The target is ABC-three component system middle component 6 from Pseudomonadota, or possibly one domain of it. The site is a mostly helical, largely nonpolar surface bordered by short strands and a loop, and the binder is an antibody Fv.

Target sequence: MLLPREQSPWNCGYYLGAMALQALSQAPASKLDLPSLQDQMSLLTKRPISPTQVVAAAAWLYLIDAVRLDETGALQKCN

Starting design: VH: QVQLVESGAEVKKPGSSVKVSCKASGGLFPFSFFSWVRQAPGRGLEWMGRFIAYYGTANYAQNFPGRVTITADKSTSTVYMELRSLTSDDTAVYYCARWDGETLEEVWGQGTMVTVSS VL: AIRMTQSPSTLSASVGDRVTITCRASQTIKNYLAWYQQKPGKAPKLLIYDASILQSGVPSRFSGSGSGTEFTLTISSLQPDDFATYYCQQDNFWSVSTFGQGTRLEIK

The two are predicted to dock like this:
């Protein structure tokens, strides 16, 4: 459960997934497109989030049914 | 196992068009990015454009103005690149490459040779 | 479009050498830079992404550094398998991308 002290927490897959969910929860209608999600995750973690990191986090959340993809290309948190 | 399968080699006449396909297996298509990169014999890599499956749209390099169209068929996980108004300068190997958020791997096709000659 | 300039264009080196290839962007690209290796007749192979992150399966003798406009690829101890052409690429996923012109690494 605890993150290793010698590793950056933003390197952990579950940490990035949790930050993505938090960013979505704070957004209007719990919905963000991926570039906006990248920006919001960077604000929440106070570190630059790469495109690789945001897409990987979003894909994982999608696979576990935590989010869905709408027709406009926005990612939305599932209830 | 993740693979990209490109369509076969083509010989074309100047002024015609070519459409190369790139079929992906594996990965998660909505979170995939498909790039088209060409390489003329003895030359460097030239980025042509990218299909962003998340948006269902493409971005294009400016040095092919109006000549390139990249499309996809989501049901078959296949991306297409069409290059119009061919000249002999378009003779090259055309690669597709895919990165996707599930596998976290970048995979390349083996390339499609397009030869433009009269 | 963002221009990517590699140097040198050709580099001659011996097995065991430490080699460095540089890539300069015409404007800041943050750390959105990839390095590729290509051997004759083969598709390019991704080595490094996000300027410094080693792709899975790539030997640890490869490393990348830099941010903003200047980037380097380093091979700490050159092996026979490393003689190839190397390309940098700027790519932020959401917009257009460009490759550098390439650096050919030859056996001395």
């Amino acid at each position: 459960m605890l993150l290793p002290r010698e590793q950056s927490p933003w390197n952990c897959g579950y940490y990035l997934g949790a930050m993505a969910l938090q960013a979505l929860s704070q957004a209007p209608a719990s919905k963000l497109d991926l570039p906006s999600l990248q920006d919001q995750m960077s604000l929440l973690t106070k570190r630059p989030i790469s495109p690789t990191q945001v897409v990987a986090a979003a894909a994982w959340l999608y696979l576990i049914d935590a989010v869905r993809l709408d027709e406009t290309g926005a990612l939305q948190k599932c209830n | 196992q993740v693979q990209l399968v490109e369509s076969g080699a083509e010989v074309k006449k100047p002024g015609s068009s070519v459409k190369v396909s790139c079929k992906a297996s594996g990965g998660l298509f909505p979170f995939s990015f498909f790039s088209w990169v060409r390489q003329a014999p003895g030359r460097g890599l030239e980025w042509m454009g990218r299909f962003i499956a998340y948006y269902g749209t493409a971005n294009y390099a400016q040095n092919f103005p109006g000549r390139v169209t990249i499309t996809a068929d989501k049901s078959t996980s296949t991306v297409y690149m069409e290059l119009r108004s061919l000249t002999s300068d378009d003779t090259a190997v055309y690669y597709c490459a895919r990165w996707d958020g599930e596998t976290l791997e970048e995979v390349w096709g083996q390339g499609t040779m397009v030869t433009v000659s009269s | 479009a963002i221009r990517m300039t590699q140097s040198p264009s050709t580099l001659s080196a011996s097995v065991g050498d430490r080699v460095t290839i540089t890539c300069r962007a015409s404007q800041t690209i943050k750390n959105y830079l990839a390095w590729y290796q290509q051997k004759p007749g083969k598709a390019p192979k991704l080595l490094i992404y996000d300027a410094s992150i080693l792709q899975s399966g790539v030997p640890s003798r490869f490393s990348g550094s830099g941010s903003g406009t200047e980037f380097t690829l380093t091979i700490s101890s050159l092996q026979p398998d490393d003689f190839a052409t190397y390309y940098c690429q700027q790519d932020n996923f959401w917009s257009v991308s460009t490759f550098g012109q390439g650096t050919r690494l030859e056996i001395k």

H: and L: mark the binder's heavy and light chains, each numbered sequentially, and unprefixed residues belong to the target. Every structure and outcome here is a model's prediction, with no experiment behind it.

## Step 1: H:Leu28 and L:Trp94

The replacements are H:Leu28 to Ile and L:Trp94 to Tyr. The leucine rests on Ala59, Tyr62 and Leu63, while the tryptophan covers Leu34, Pro35, Pro51 and Val55 and hydrogen-bonds to Gln38. Should these be adopted, the target is predicted to be held more weakly.

Isoleucine misses Ala59, and tyrosine keeps only Leu34 and Pro51. Either loss could be responsible, and the start remains the working design.

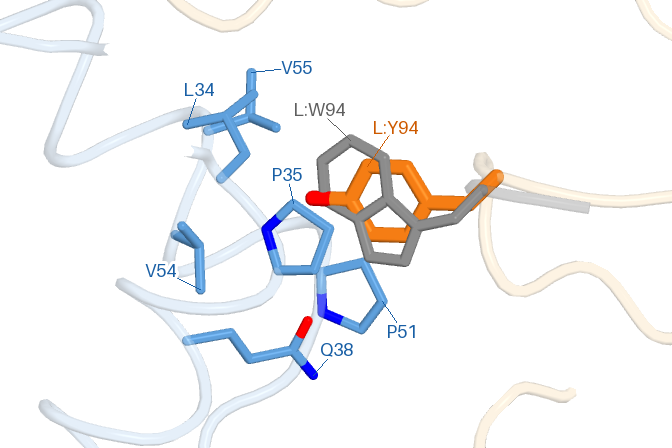
L:Trp94 to Tyr near Leu34, Gln38, Pro51 and Val55, with the old side chain gray, the new one orange and the target blue. Throughout, dashed lines are the polar contacts of just the one model drawn; the description keeps to bonds found in a majority of the models.

## Step 2: H:Tyr54 and H:Tyr55

This step tries H:Tyr54 to Lys and H:Tyr55 to Ser. H:Tyr54 lies against Leu34, Leu69, Gly73 and Ala74 and hydrogen-bonds to the backbone of Gly73 and Leu75. H:Tyr55 touches Pro35. The predicted affinity trails the working design's by a wide margin.

No reliable pose emerges. Removing both rings and putting a charge beside the target's leucines may be too costly.

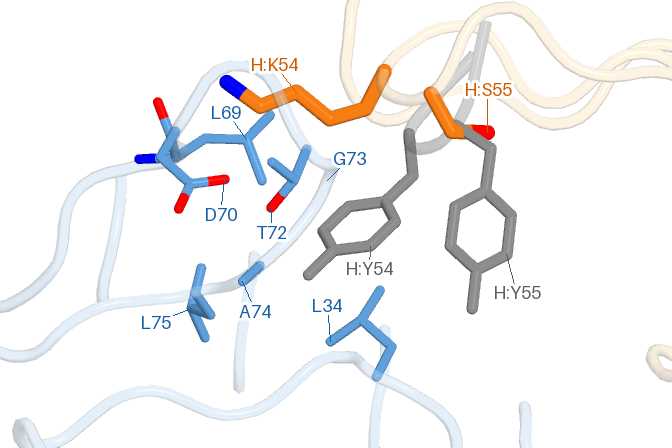
H:Tyr54 to Lys and H:Tyr55 to Ser, overlaid on the earlier pose near Leu34, Leu69 and Gly73.

## Step 3: H:Tyr55

H:Tyr55 to Lys replaces the ring on Pro35. If it goes ahead, the working design is expected to be far outperformed as a binder.

The lysine finds no lasting contact, and H:Tyr54 loses Ala74 and both backbone hydrogen bonds, so contacts don't explain the gain. Attraction to nearby Asp33 is one possibility. This becomes the working design.

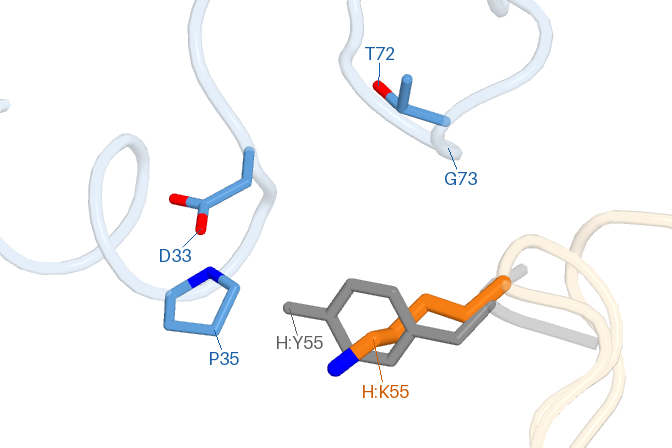
H:Tyr55 to Lys near Asp33, Pro35, Thr72 and Gly73.

## Step 4: H:Gly101

H:Gly101 to Leu adds a side chain where the binder only grazes Val55, Ala56 and Ala59. The prediction places it below the working design.

Leucine reaches Val55 and H:Pro30 gains Tyr62, but H:Phe31 and H:Trp99 lose Val55, and H:Glu102 loses Leu63. The added bulk probably crowds its neighbours off the helix.

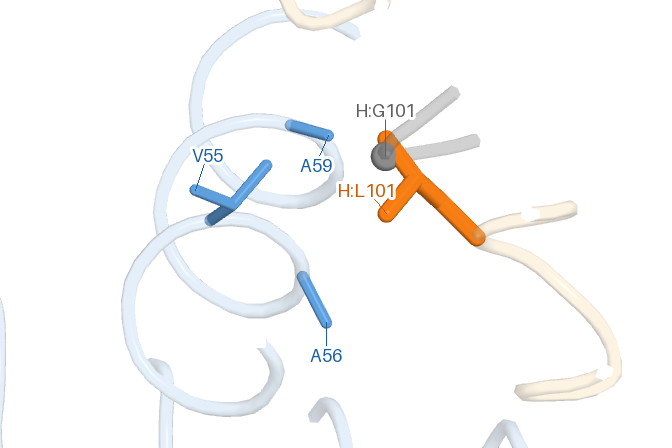
H:Gly101 to Leu beside Val55, Ala56 and Ala59.

## Step 5: H:Leu28 and L:Tyr32

H:Leu28 to Ile is paired with L:Tyr32 to Phe. The leucine contacts Ala59, Tyr62 and Leu63, and the tyrosine sits on Pro51 and hydrogen-bonds to Gln38. The result is predicted to be a poorer binder than the working design.

Phenylalanine meets Ser50 and Pro51 but lacks the hydroxyl for Gln38. Isoleucine again misses Ala59, H:Phe31 loses Leu75, and L:Trp94 loses Val55. Either replacement may contribute.

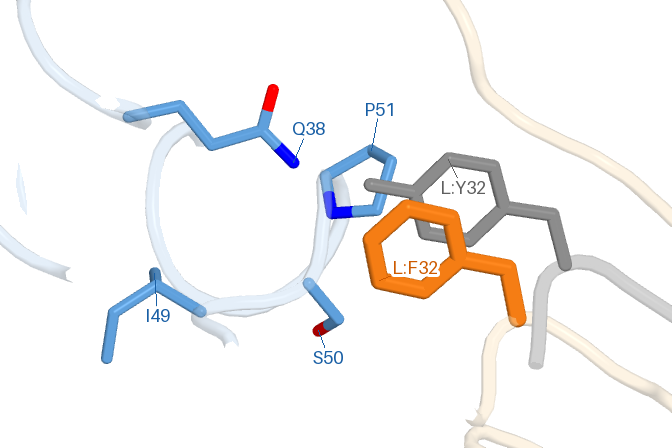
L:Tyr32 to Phe near Gln38, Ser50 and Pro51.

## Step 6: H:Tyr54 and L:Trp94

H:Tyr54 to Phe alters the ring on Leu34, Leu69 and Gly73, and L:Trp94 to Tyr alters the one spanning Leu34, Pro35, Gln38, Pro51 and Val55. If both are introduced, modelled binding weakens.

Phenylalanine keeps its predecessor's contacts, whereas the new tyrosine again loses Val55 and the Gln38 hydrogen bond. That makes the light-chain replacement the likelier cause.

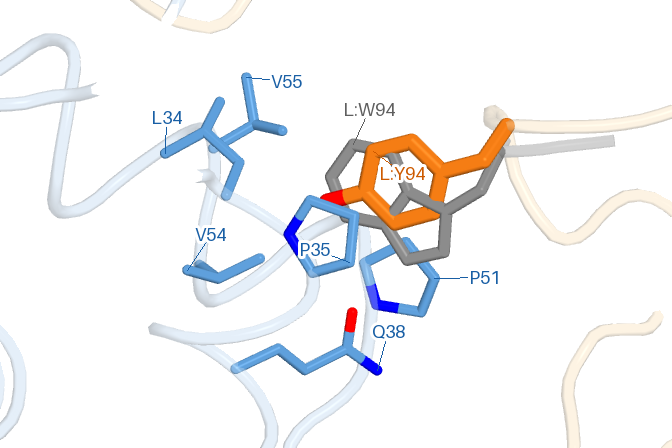
L:Trp94 to Tyr among Leu34, Pro35, Gln38, Pro51 and Val55.

## Step 7: H:Gly101 and L:Phe93

Here H:Gly101 to Val accompanies L:Phe93 to Val. The glycine skims Val55, Ala56 and Ala59, and the phenylalanine lies on Pro51 and Thr52. With this pair, the target is predicted to be held much more weakly.

H:Val101 meets Val55 and Ala59, L:Val93 keeps only Thr52, and the binder shifts. H:Leu28, H:Trp99 and H:Leu104 lose Ala59, Val55 and Ala56 respectively. Crowding at H:101 would fit step 4, though losing Pro51 may also matter.

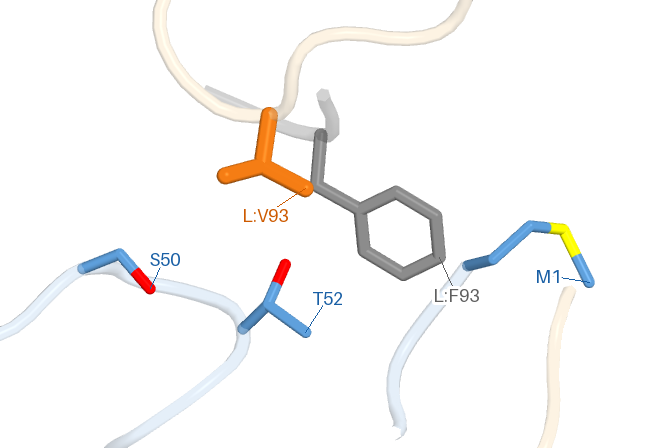
L:Phe93 to Val near Ser50 and Thr52, with the old binder overlaid on the new pose.

## Step 8: H:Leu28 and H:Phe31

The replacements are H:Leu28 to Ile and H:Phe31 to Trp. The leucine touches Ala59, Tyr62 and Leu63, and the phenylalanine nestles among Leu34, Val55, Ala58, Ala59, Tyr62, Leu69 and Leu75. Computed affinity falls far short of the working design's.

The model cannot place this variant with confidence. Earlier isoleucine variants still docked, which suggests that tryptophan overfills the pocket.

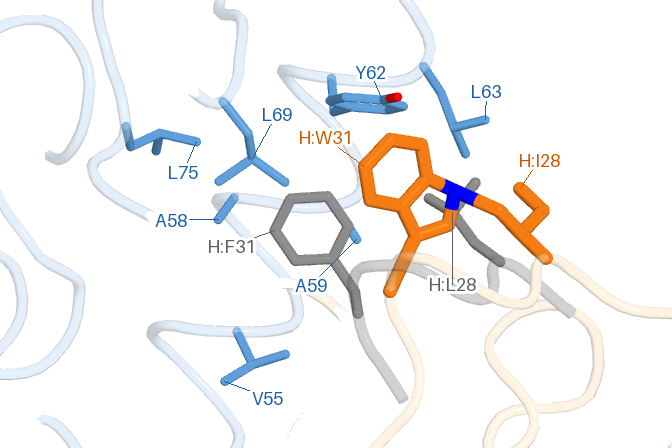
H:Phe31 to Trp and H:Leu28 to Ile, overlaid on the earlier pose near Val55, Ala59, Tyr62 and Leu63.

## Step 9: H:Ala53 and H:Glu102

H:Ala53 to Gly changes a residue with no stable target contact, and H:Glu102 to Tyr changes one lying on Leu63. If they go ahead, the working design is predicted to be outperformed.

Glycine stays clear of the target, and tyrosine keeps Leu63. H:Pro30 gains Leu69 while H:Phe31 loses Leu75. A ring plausibly suits leucine better than a carboxylate does, but the glycine could also help. Both are carried forward.

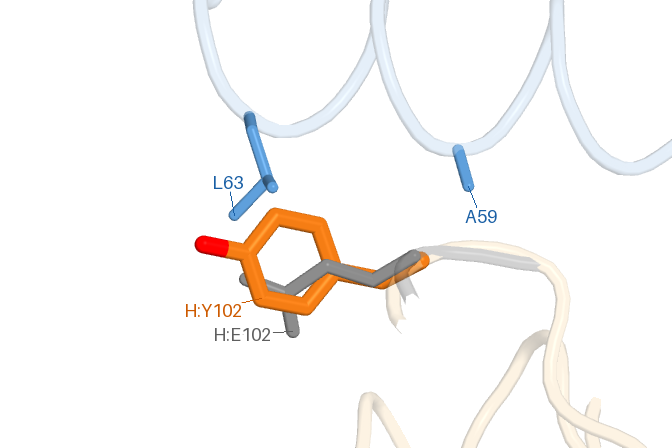
H:Glu102 to Tyr beside Ala59 and Leu63.

## Step 10: L:Asp91 and L:Phe93

This step combines L:Asp91 to Asn with L:Phe93 to Leu. The aspartate has no consistent target contact, and the phenylalanine covers Pro51 and Thr52. The prediction puts the pair above the working design.

Asparagine adds no contact and leucine retains only Pro51, so contacts leave the gain unexplained. Removing a charge near the interface may help. Both join the working design.

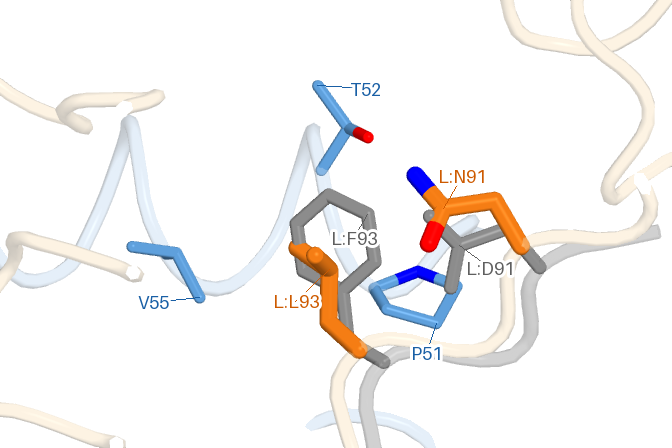
L:Phe93 to Leu and L:Asp91 to Asn near Pro51, Thr52 and Val55.

## Step 11: H:Phe31 and H:Tyr54

H:Phe31 to Tyr modifies the ring among Val55, Ala58, Ala59, Tyr62 and Leu69, while H:Tyr54 to Asn removes the one on Leu34, Leu69 and Gly73. This is predicted to be a far poorer binder than the working design.

H:Tyr31 adds Leu34 and Leu75. H:Asn54 keeps Leu69 and hydrogen-bonds to the Gly73 backbone but loses Leu34, and H:Leu28 leaves Ala59 and Tyr62. Adding polar groups to this greasy patch probably costs more than the new contacts repay.

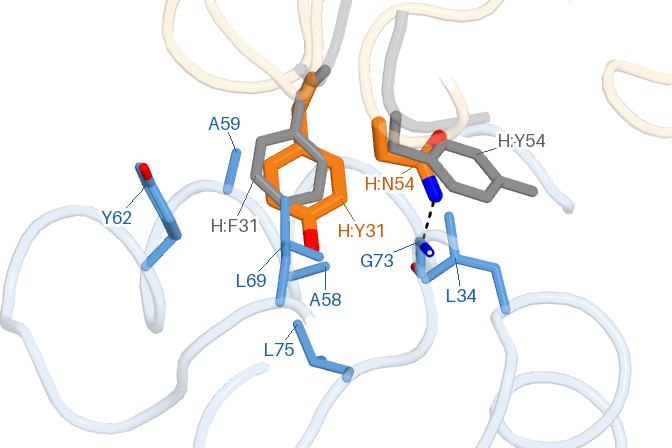
H:Phe31 to Tyr and H:Tyr54 to Asn near Leu34, Tyr62, Leu69 and Gly73.

## Step 12: H:Tyr102 and L:Trp94

The replacements are H:Tyr102 to Phe and L:Trp94 to Phe. The tyrosine touches Leu63, and the tryptophan covers Leu34, Pro35, Pro51, Val54 and Val55 and hydrogen-bonds to Gln38. If they are introduced, predicted binding stays about the same.

Both phenylalanines preserve the packing, although the hydrogen bond disappears. Nonpolar coverage, including the Val55 contact that L:Tyr94 lost, seems to matter more than that bond. The working design stays unchanged.

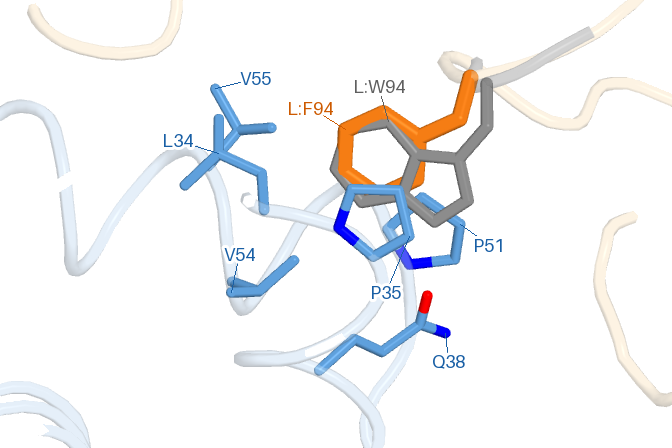
L:Trp94 to Phe among Leu34, Pro35, Gln38, Pro51, Val54 and Val55.

## Step 13: H:Phe31 and H:Tyr102

H:Phe31 to Asn replaces the ring between Val55, Ala58, Ala59, Tyr62 and Leu69, and H:Tyr102 to Lys replaces the ring on Leu63. Should both be adopted, the modelled hold on the target becomes far weaker.

No dependable pose is found. Neither a small amide nor a charged side chain is likely to cover these hydrophobic surfaces well.

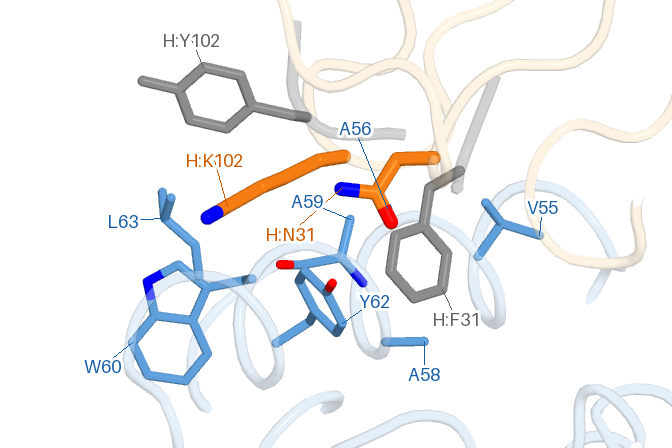
H:Phe31 to Asn and H:Tyr102 to Lys, overlaid on the earlier pose near Val55, Ala59, Tyr62 and Leu63.

## Step 14: H:Leu28 and H:Phe31

H:Leu28 to Trp comes with H:Phe31 to Pro. The leucine contacts Ala59 and Tyr62, which the phenylalanine also touches along with Val55, Ala58 and Leu69. The expected affinity trails that of the working design.

Tryptophan makes no steady contact, proline reaches only Ala59, and H:Pro30 loses Leu69. H:Phe29 now meets Ala59, Tyr62 and Leu63, perhaps partly compensating for the vacated pocket.

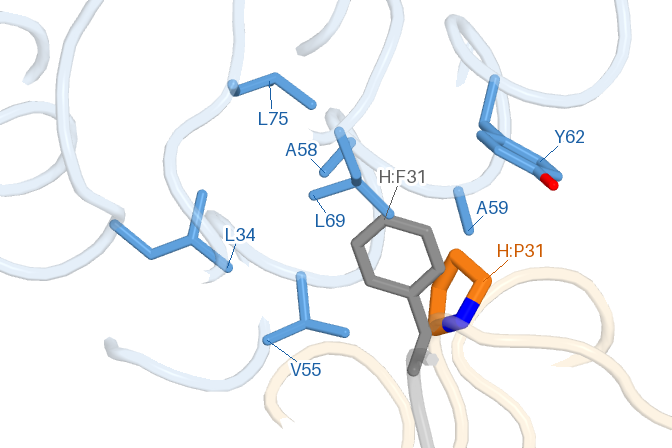
H:Phe31 to Pro near Val55, Ala58, Ala59, Tyr62 and Leu69.

## Step 15: H:Phe33 and L:Tyr32

This step tries H:Phe33 to Met and L:Tyr32 to Gln. The phenylalanine rests on Val55, and the tyrosine lies against Ser50 and Pro51 and hydrogen-bonds to Gln38. If they go ahead, the working design is predicted to remain the better binder.

Methionine only brushes Val55, and glutamine keeps only Pro51. L:Trp94 gains packing against Gln38, while H:Pro30 loses Leu69. The flexible side chains probably fit less snugly than the rings.

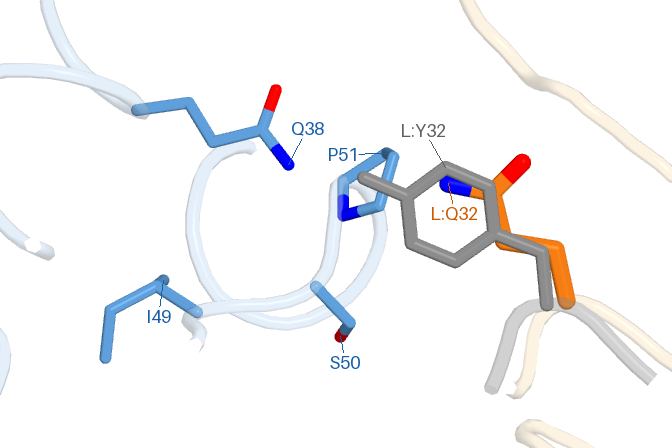
L:Tyr32 to Gln near Gln38, Ser50 and Pro51.

## The resulting design

The best design is the one from step 10, carrying H:Ala53 to Gly, H:Tyr55 to Lys, H:Glu102 to Tyr, L:Asp91 to Asn and L:Phe93 to Leu. It is predicted to bind far better than the start, with a confidently modelled interface.

Final sequence: VH: QVQLVESGAEVKKPGSSVKVSCKASGGLFPFSFFSWVRQAPGRGLEWMGRFIGYKGTANYAQNFPGRVTITADKSTSTVYMELRSLTSDDTAVYYCARWDGYTLEEVWGQGTMVTVSS VL: AIRMTQSPSTLSASVGDRVTITCRASQTIKNYLAWYQQKPGKAPKLLIYDASILQSGVPSRFSGSGSGTEFTLTISSLQPDDFATYYCQQNNLWSVSTFGQGTRLEIK

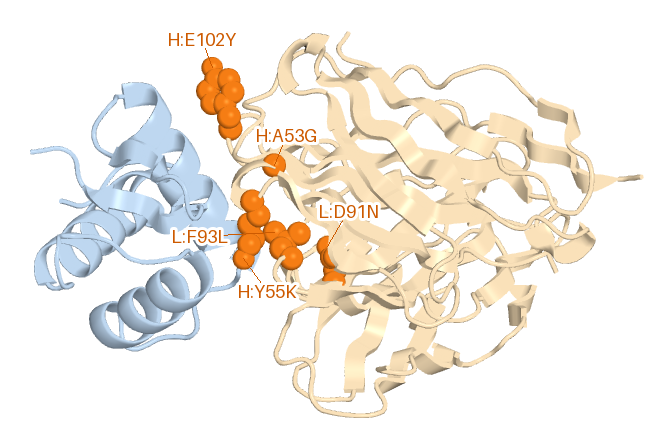
The whole final complex, with the target pale blue, the binder pale orange and the changed side chains as orange spheres.

## What this target wants

The predictions favor nonpolar coverage of the helix from Pro51 to Leu63 and of the adjoining Leu34 and Leu69. That means phenylalanine in the pocket at H:31, leucine at H:28, and aromatic rings at H:33, H:54 and H:102, with H:Trp99 and H:Leu104 also lining the helix. On the light chain, they favor tryptophan or phenylalanine at L:94, leucine at L:93 against Pro51, and tyrosine at L:32 to reach Gln38. Lysine at H:55 is the only gain isolated to a single replacement. The accepted pairs also bring H:Gly53 and L:Asn91, and each pair removes an acidic residue.

The predictions argue against bulk at H:101, tyrosine at L:94, small polar or charged residues at H:54, and changes in size or polarity at H:31. Only the first of these is tested alone, so the others are less certain.